The starting design is a 79-residue minibinder that lays its second and third helices against a TonB C-terminal domain-containing protein from Chromobacteriaceae. Every structure and every shift in binding here is computed, not measured.

Target sequence: MRKTKWLAGLLAAGMAAGAVAAGCSHQEAPDYPLKALRDEVGGVVKVMFQTRADGTVAGIQSADWRQIPPQYRSGFRYEINKALREYRCTPGASLTQEFAFRMEEE

Starting binder: MTPLELFLYILARAPDMTDKEFEEESQKLFDLFDAELLEVFNRTDLSEEEKERRKDAIEAEEQRFQEALMEEHERGKRR

Computed backbone of the complex, before any changes:
């Protein structure tokens, strides 16, 4: 059934406030990569992506990984891409989204 | 250089790398996989299902490679 994704999703919800992005009618919070969570690795990833004519995400165009150590970046990219599959946004656009990953429960 | 070739190169040397060297080499591998993912997304001759299948395979391979590299690097840090 539905899963609670509070660790990544709660902080990612602030993404709309920080972006000049065109509206997305649906957004999905990424899961926290398990290895990064166990190793207490987190940070903010700023992603640029393009949308197709039907409003779905075509893929990540570029990303700012500076807060994430290189060996953990693949896990974050995987979870971000998985979340982006659920996005529905302005067709044919280049959009920016910040994803915040924090380990703290509060 | 292919991701497999770079993976094997790093794997053989990971026990002896400093943390900084390991991060730099891990970044190179990440960039190669990123380029593969971008190539798949830019294909206009593939269905959405085929693109997702290829993306999943690329990401799964990358995760397996990175996990193995981290394990080898940590092994070199243990006595």
């Amino acid at each position: 059934m539905r899963k609670t994704k509070w660790l990544a999703g709660l902080l990612a919800a602030g993404m709309a406030a920080g972006a000049v992005a065109a509206g997305c009618s649906h957004q999905e919070a990424p899961d926290y990569p398990l290895k990064a969570l166990r190793d207490e690795v987190g940070g903010v990833v700023k992603v640029m992506f393009q949308t197709r004519a039907d409003g779905t995400v075509a893929g990540i165009q570029s990303a700012d990984w500076r807060q994430i150590p290189p060996q953990y970046r693949s896990g974050f990219r995987y979870e971000i891409n998985k979340a982006l599959r659920e996005y529905r946004c302005t067709p044919g656009a280049s959009l920016t989204q910040e994803f915040a990953f924090r380990m703290e429960e509060e | 250089m292919t991701p497999l070739e770079l993976f094997l190169y790093i794997l053989a040397r990971a026990p002896d790398m400093t943390d900084k060297e390991f991060e730099e080499e891990s970044q190179k591998l990440f960039d190669l996989f990123d380029a593969e993912l971008l190539e798949v997304f830019n294909r206009t001759d593939l269905s959405e299902e085929e693109k997702e299948r290829r993306k999943d395979a690329i990401e799964a391979e990358e995760q397996r490679f990175q996990e193995a590299l981290m394990e080898e690097h940590e092994r070199g840090k243990r006595r």

On binder helix 2, Phe22, Glu23, Ser26 and Gln27 gather around the target's Pro70 and Gln71. Binder Phe30 rests against target Trp65, Arg73, Ser74 and Arg77, and binder Phe41 covers target Ala58 and Gly59. Helix 3 offers acidic side chains to the target's Arg52, Arg77 and Arg85, while its Met70 meets target Lys35, Gln71 and Tyr72. This design is the first reference, and each round is compared with the best design up to that point.

Round 1. Here Q27E/F30V sharply lowers predicted binding. In the reference, binder Gln27 lies on target Pro70 and hydrogen-bonds to target Arg73, one helical turn from the binder's Phe30 ring. The replacements turn an amide into an acid and the ring into a short, branched side chain. The variant cannot be placed reliably, so its contacts are unknown and neither replacement can be singled out.

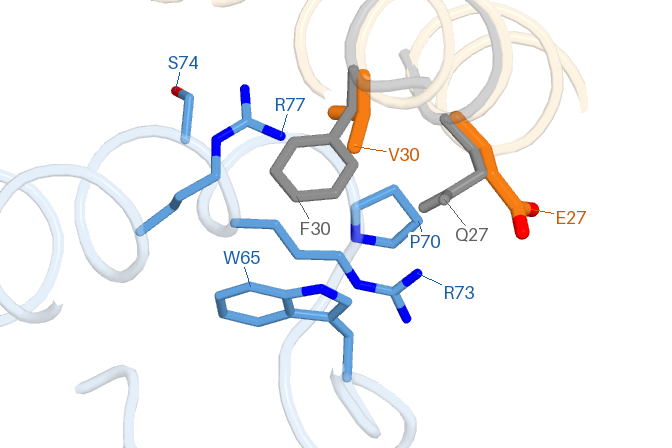
Q27E/F30V is laid onto the earlier pose, with old side chains in gray, new ones in orange, and target Trp65, Pro70, Arg73, Ser74 and Arg77 in blue. The close-ups each come from a single predicted structure, whose polar contacts are dashed; a bond that most other predictions lack is treated as absent in the text.

Round 2. The binder bearing Q63K is predicted to stick to the target better than the reference. On helix 3, both glutamine and lysine lean on target Tyr78. Lysine's long methylene stretch may suit the aromatic ring better, though the gain could also come from contacts that appear elsewhere: binder Phe41 with target Gln50, binder Glu59 with target Asn81, and binder Gln66 with target Gln71. Q63K is carried forward.

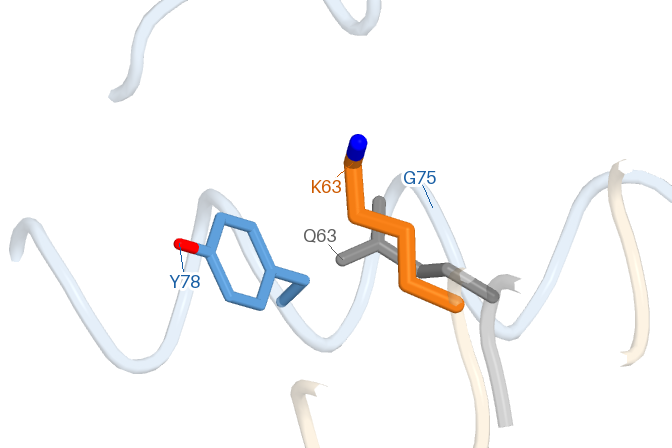
Q63K is shown beside target Gly75 and Tyr78.

Round 3. If F41A/E74K is engineered into this binder, the target is expected to find it a looser partner. Binder Phe41 spans the target's strand residues Gln50, Ala58 and Gly59, whereas alanine keeps no lasting contact. On helix 3, binder Glu74 forms a salt bridge with target Lys35, and lysine sets like charges side by side instead. Binder Lys63 and Gln66 also lose contact with target Tyr78 and Gln71, respectively. Either replacement could account for the decline, and neither is kept.

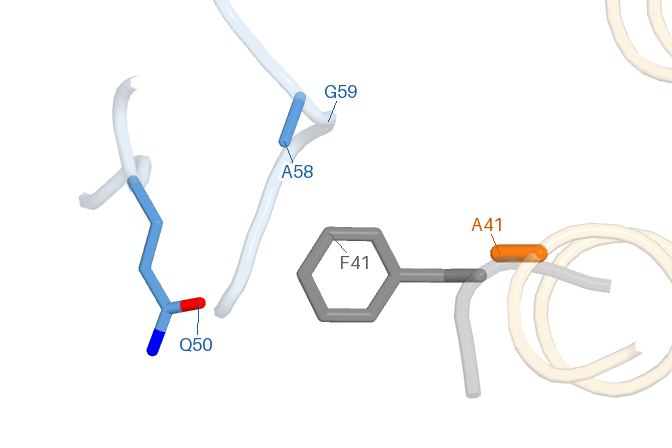
F41A is shown with target Gln50, Ala58 and Gly59.

Round 4. Here is the call for E23D/F30V: computed binding is far down. Aspartate shortens the binder side chain that lies on target Pro70, and valine removes the ring beside target Trp65 and Arg77. No dependable binding arrangement emerges. Sharing F30V with round 1 casts suspicion on the valine, although it has a companion both times.

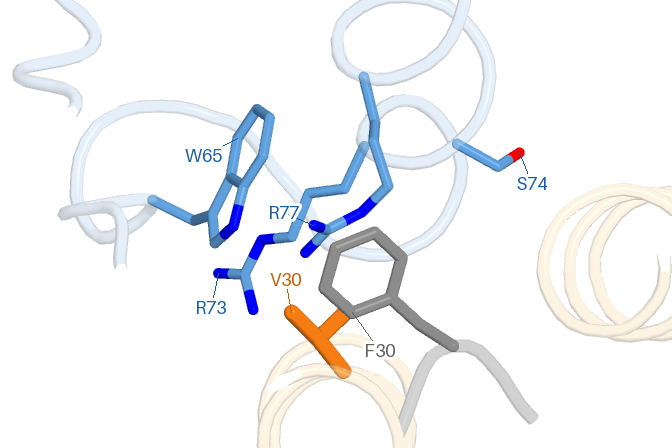
F30V is shown among target Trp65, Arg73, Ser74 and Arg77.

Round 5. Here F30I/M70L greatly lowers modelled binding. Both binder positions stay hydrophobic but change shape. Isoleucine lacks the flat face of Phe30, and leucine is shorter and less pliable than the methionine that reaches target Lys35, Gln71 and Tyr72. The variant's placement is uncertain, but hydrophobic character alone seems insufficient at one or both sites.

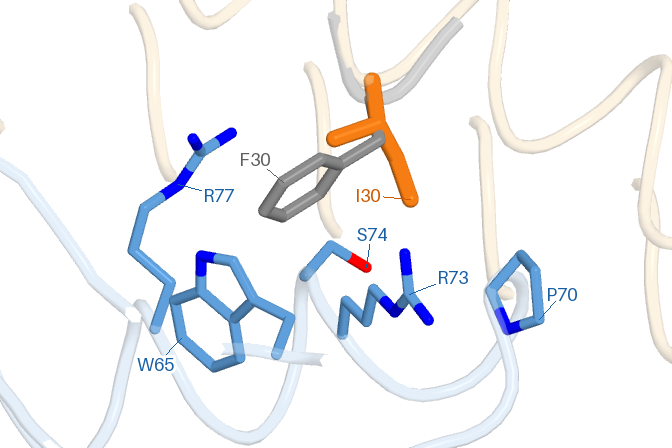
F30I is laid onto the earlier pose, near target Trp65, Pro70, Arg73, Ser74 and Arg77.

Round 6. The binder bearing F30Y/E62P is predicted to hold the target far less well than the reference. It also sits differently: binder Tyr30 lies on target Gly75 and Tyr78, away from the phenylalanine's site. Binder Glu62 contacts target Ser74 and pairs with target Arg77, while proline only grazes target Tyr78. Proline may distort helix 3, and the added hydroxyl may fit the old site poorly, but the effects cannot be separated.

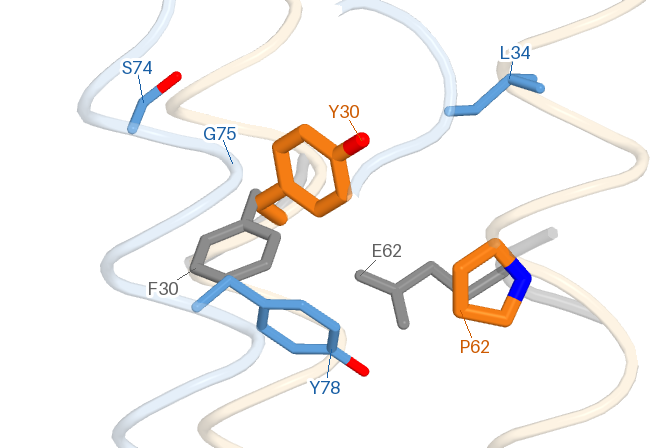
F30Y/E62P is shown with the old binder laid onto the new pose, beside target Leu34, Ser74, Gly75 and Tyr78.

Round 7. With F30W/E48Y built in, the target is expected to find the binder a much looser partner. Tryptophan keeps binder position 30 aromatic but may be too bulky for the space by target Trp65. Tyrosine removes the charge with which binder Glu48, early in helix 3, pairs with target Arg52. There is no trustworthy structure in which to check either idea.

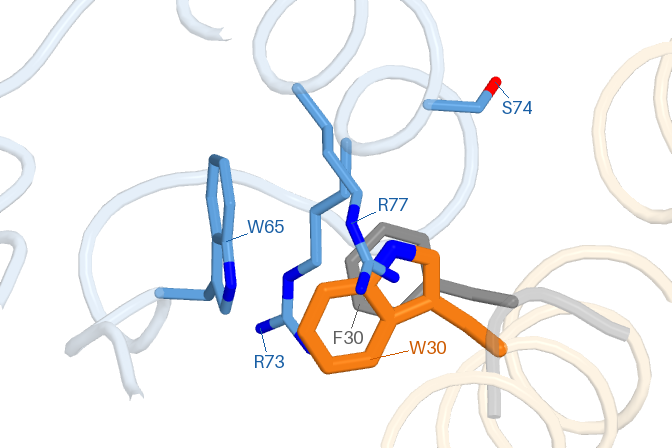
F30W is shown with target Trp65, Arg73, Ser74 and Arg77.

Round 8. The call for F30M/D56W is that predicted binding is down steeply. Methionine puts a flexible chain in place of the binder's Phe30 ring, and tryptophan puts a large neutral group where binder Asp56 forms a salt bridge with target Arg85. Both losses are plausible causes, but the variant settles into no clear position. The Q63K design remains the reference.

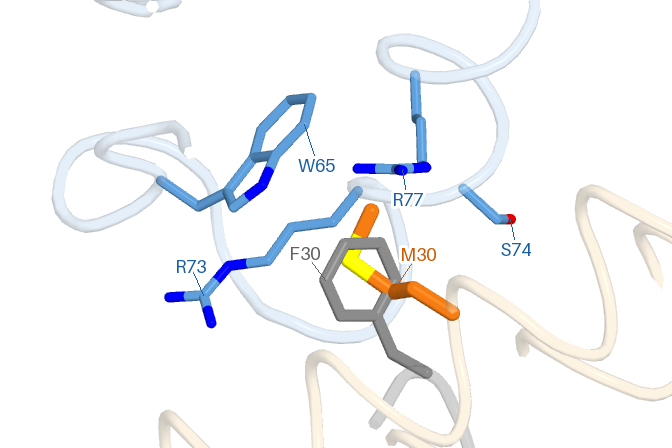
F30M is shown against target Trp65, Arg73, Ser74 and Arg77.

Round 9. Here E48Y/E74D keeps computed binding about steady. Binder Tyr48 still rests on target Arg52, though without the salt bridge. Binder Asp74 preserves the pairing with target Lys35 and no longer lies close to the like charge of target Asp39. Unless the two effects cancel, both replacements are tolerated, which points to F30W as the likelier problem in round 7. Neither is carried forward.

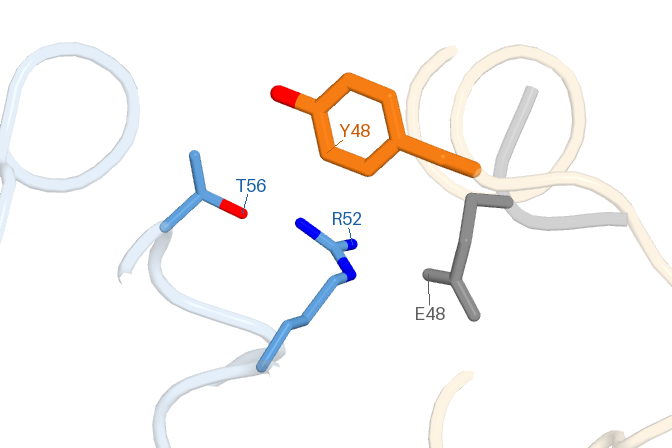
E48Y is shown near target Arg52 and Thr56.

Round 10. The binder bearing Q27Y sticks far worse than the reference in the prediction. This time the effect belongs to a single replacement. Binder Gln27 both touches target Pro70 and hydrogen-bonds to target Arg73, and a rigid, bulky phenol probably cannot reproduce that fit. The variant's own contacts are too uncertain to read.

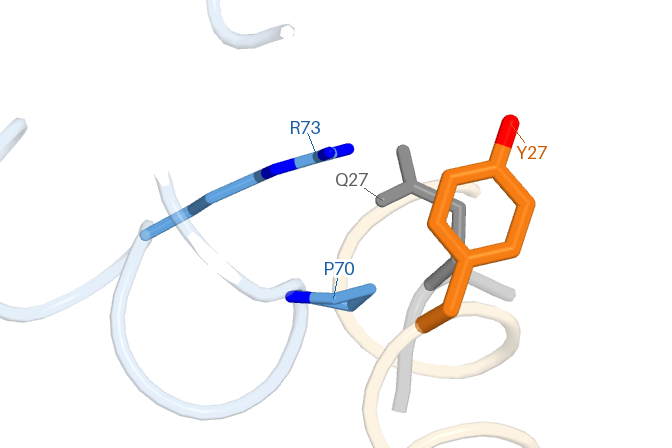
Q27Y is shown with target Pro70 and Arg73.

Round 11. If E74L is engineered into this binder, the target is expected to find it a far looser partner. Leucine cannot make the salt bridge from binder Glu74 to target Lys35, and no reliable complex results. An acid near that lysine may therefore help. Yet the round 3 variant also lacks the bridge and suffers less, so the contacts do not explain the size of this drop.

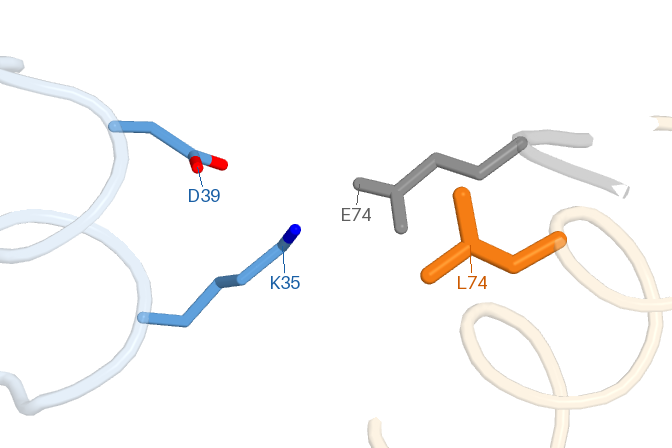
E74L is shown beside target Lys35 and Asp39.

Round 12. Here is the call for E52R: modelled binding is down. Binder Glu52, on helix 3, forms salt bridges with the target's Arg52 and Arg85. The new arginine makes contact with target Arg85 but brings positive charge close to both. Trading attraction for repulsion is the likely cost, and the reference stands.

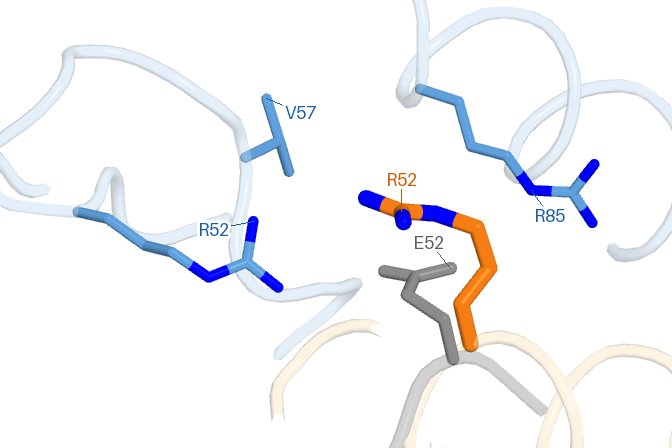
E52R is shown with target Arg52, Val57 and Arg85.

Round 13. Here D34W leaves predicted binding roughly unchanged. Binder Asp34, on helix 2, pairs with target Arg77. Tryptophan gives up the charge but still lies against that arginine and extends to target Ile60 and Ser62, while binder Phe41 picks up target Gln61. The wider packing may just offset the lost salt bridge. The replacement is not kept.

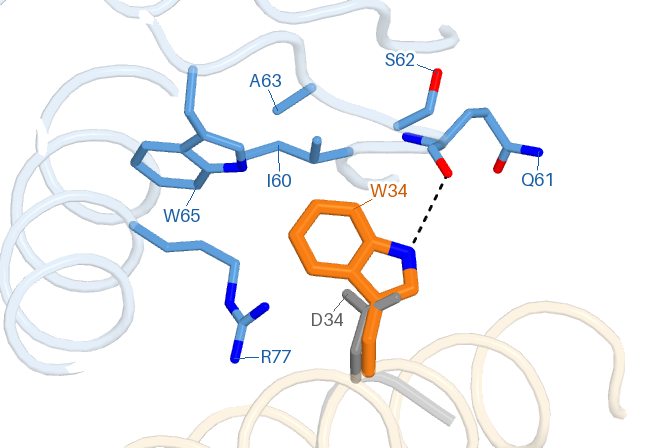
D34W is shown among target Ile60, Gln61, Ser62, Ala63, Trp65 and Arg77.

Round 14. The binder bearing F30N/E59L is predicted to stick better than the reference. Binder Asn30 exchanges the ring's packing for a hydrogen bond to the backbone of target Pro70, and binder Leu37 slips off target Arg77. On helix 3, Glu59 hydrogen-bonds to target Asn81 and pairs with target Arg85, whereas leucine nestles against target Arg77 and Asn81. Leucine's cover of the arginine may make up for the missing ring, or the new hydrogen bond may help, but this round cannot divide the credit. Both replacements enter the reference.

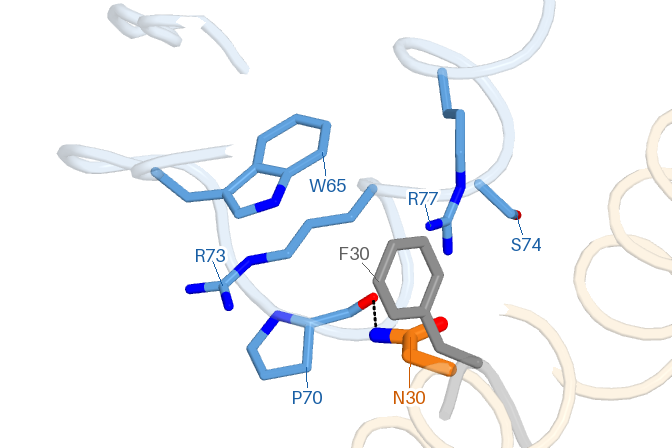
F30N is shown with target Trp65, Pro70, Arg73, Ser74 and Arg77.

Round 15. With N30F/E71D built in, the target is expected to find this binder a tighter partner. Binder Phe30 trades the asparagine's hydrogen bond for its former seat on target Trp65, Arg73, Ser74 and Arg77, and adds a backbone hydrogen bond to that last arginine. Binder Leu37 returns to target Arg77 as well. Binder Glu71 has no stable partner, but the shorter Asp71 forms a salt bridge with target Lys35 as binder Glu74 lets go of it. Binder Glu67 now touches the same lysine, and binder Gln66 reaches target Ser74. The restored ring and the relocated bridge may both contribute, and both are carried forward.

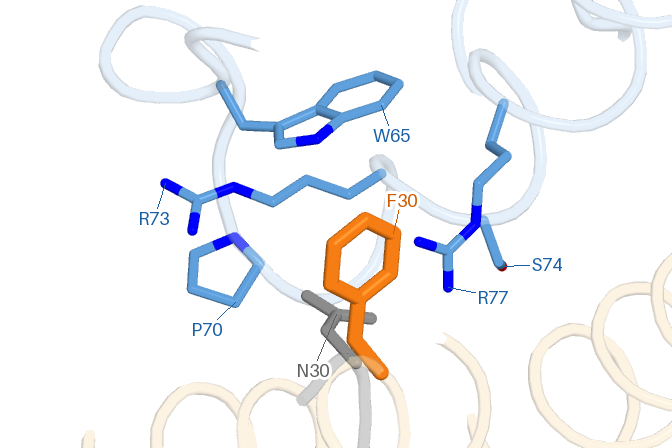
N30F is shown among target Trp65, Pro70, Arg73, Ser74 and Arg77.

Round 16. The call for F30V/K63N is that computed binding is far down. Binder Val30 only brushes target Pro70 and Arg77, apparently too short to fill the ring's place. Binder Asn63 gives up the lysine's contact with target Tyr78 and hydrogen-bonds to target Ser74 and the backbone of target Gly75. Binder Lys55 gains a hydrogen bond to the backbone of target Ala58, but binder Phe41 loses target Gly59 and binder Gln66 loses target Gln71. The new polar contacts seem not to repay the lost packing, and the pair is dropped.

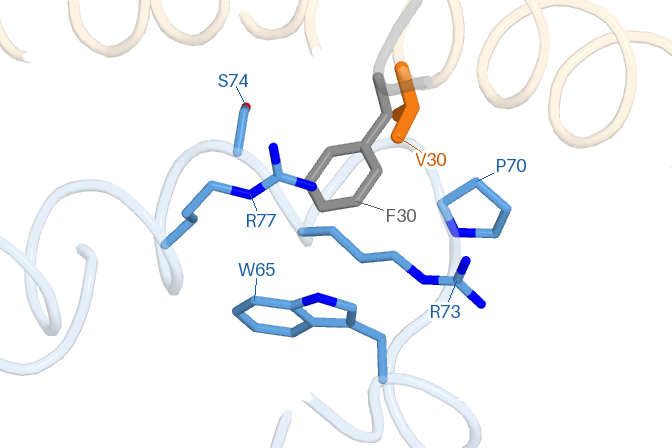
F30V is shown beside target Trp65, Pro70, Arg73, Ser74 and Arg77.

The best design overall comes from round 15. It differs from the start by E59L/Q63K/E71D, is predicted to bind far better, and has a confidently modelled interface.

Final binder: MTPLELFLYILARAPDMTDKEFEEESQKLFDLFDAELLEVFNRTDLSEEEKERRKDAILAEEKRFQEALMDEHERGKRR

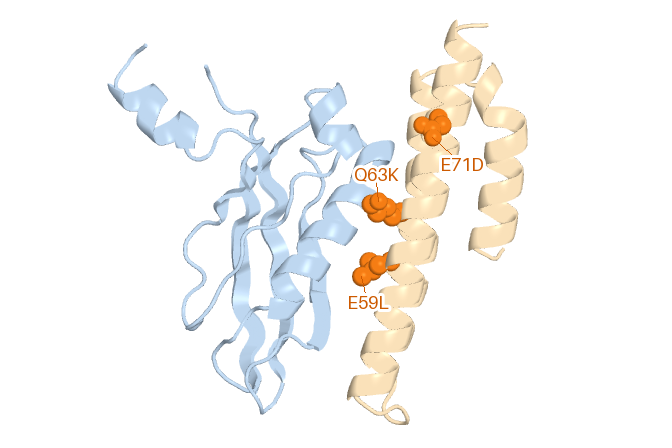
The whole final complex is shown with the target in pale blue, the binder in pale orange, and the side chains that differ from the start as orange spheres.

Against this target, the predictions favor close packing around the helix that runs through its Pro70, Arg77 and Asn81, with acids facing the nearby basic residues. At binder position 30 they favor phenylalanine, seated against target Trp65 and Arg77. Designs with valine, isoleucine, methionine, tyrosine or tryptophan there all fare far worse, though always with a second replacement, and asparagine is workable alongside Leu59. Elsewhere on the binder they favor glutamine at 27 for target Arg73 and lysine at 63 for target Tyr78. Paired replacements give less direct support for phenylalanine at 41, leucine at 59 and methionine at 70.

For charge, the predictions favor an acid at binder position 52 facing target Arg52, and one at 71 or 74 within reach of target Lys35. The best design also keeps binder Asp56 and Glu62 paired with target Arg85 and Arg77, respectively. Binder positions 34 and 48 appear more permissive, accepting an aromatic side chain that stays against the neighbouring target arginine. The predictions argue against positive charge at binder position 52, tyrosine at 27, leucine at 74 while that position supplies the partner for target Lys35, and probably proline within helix 3.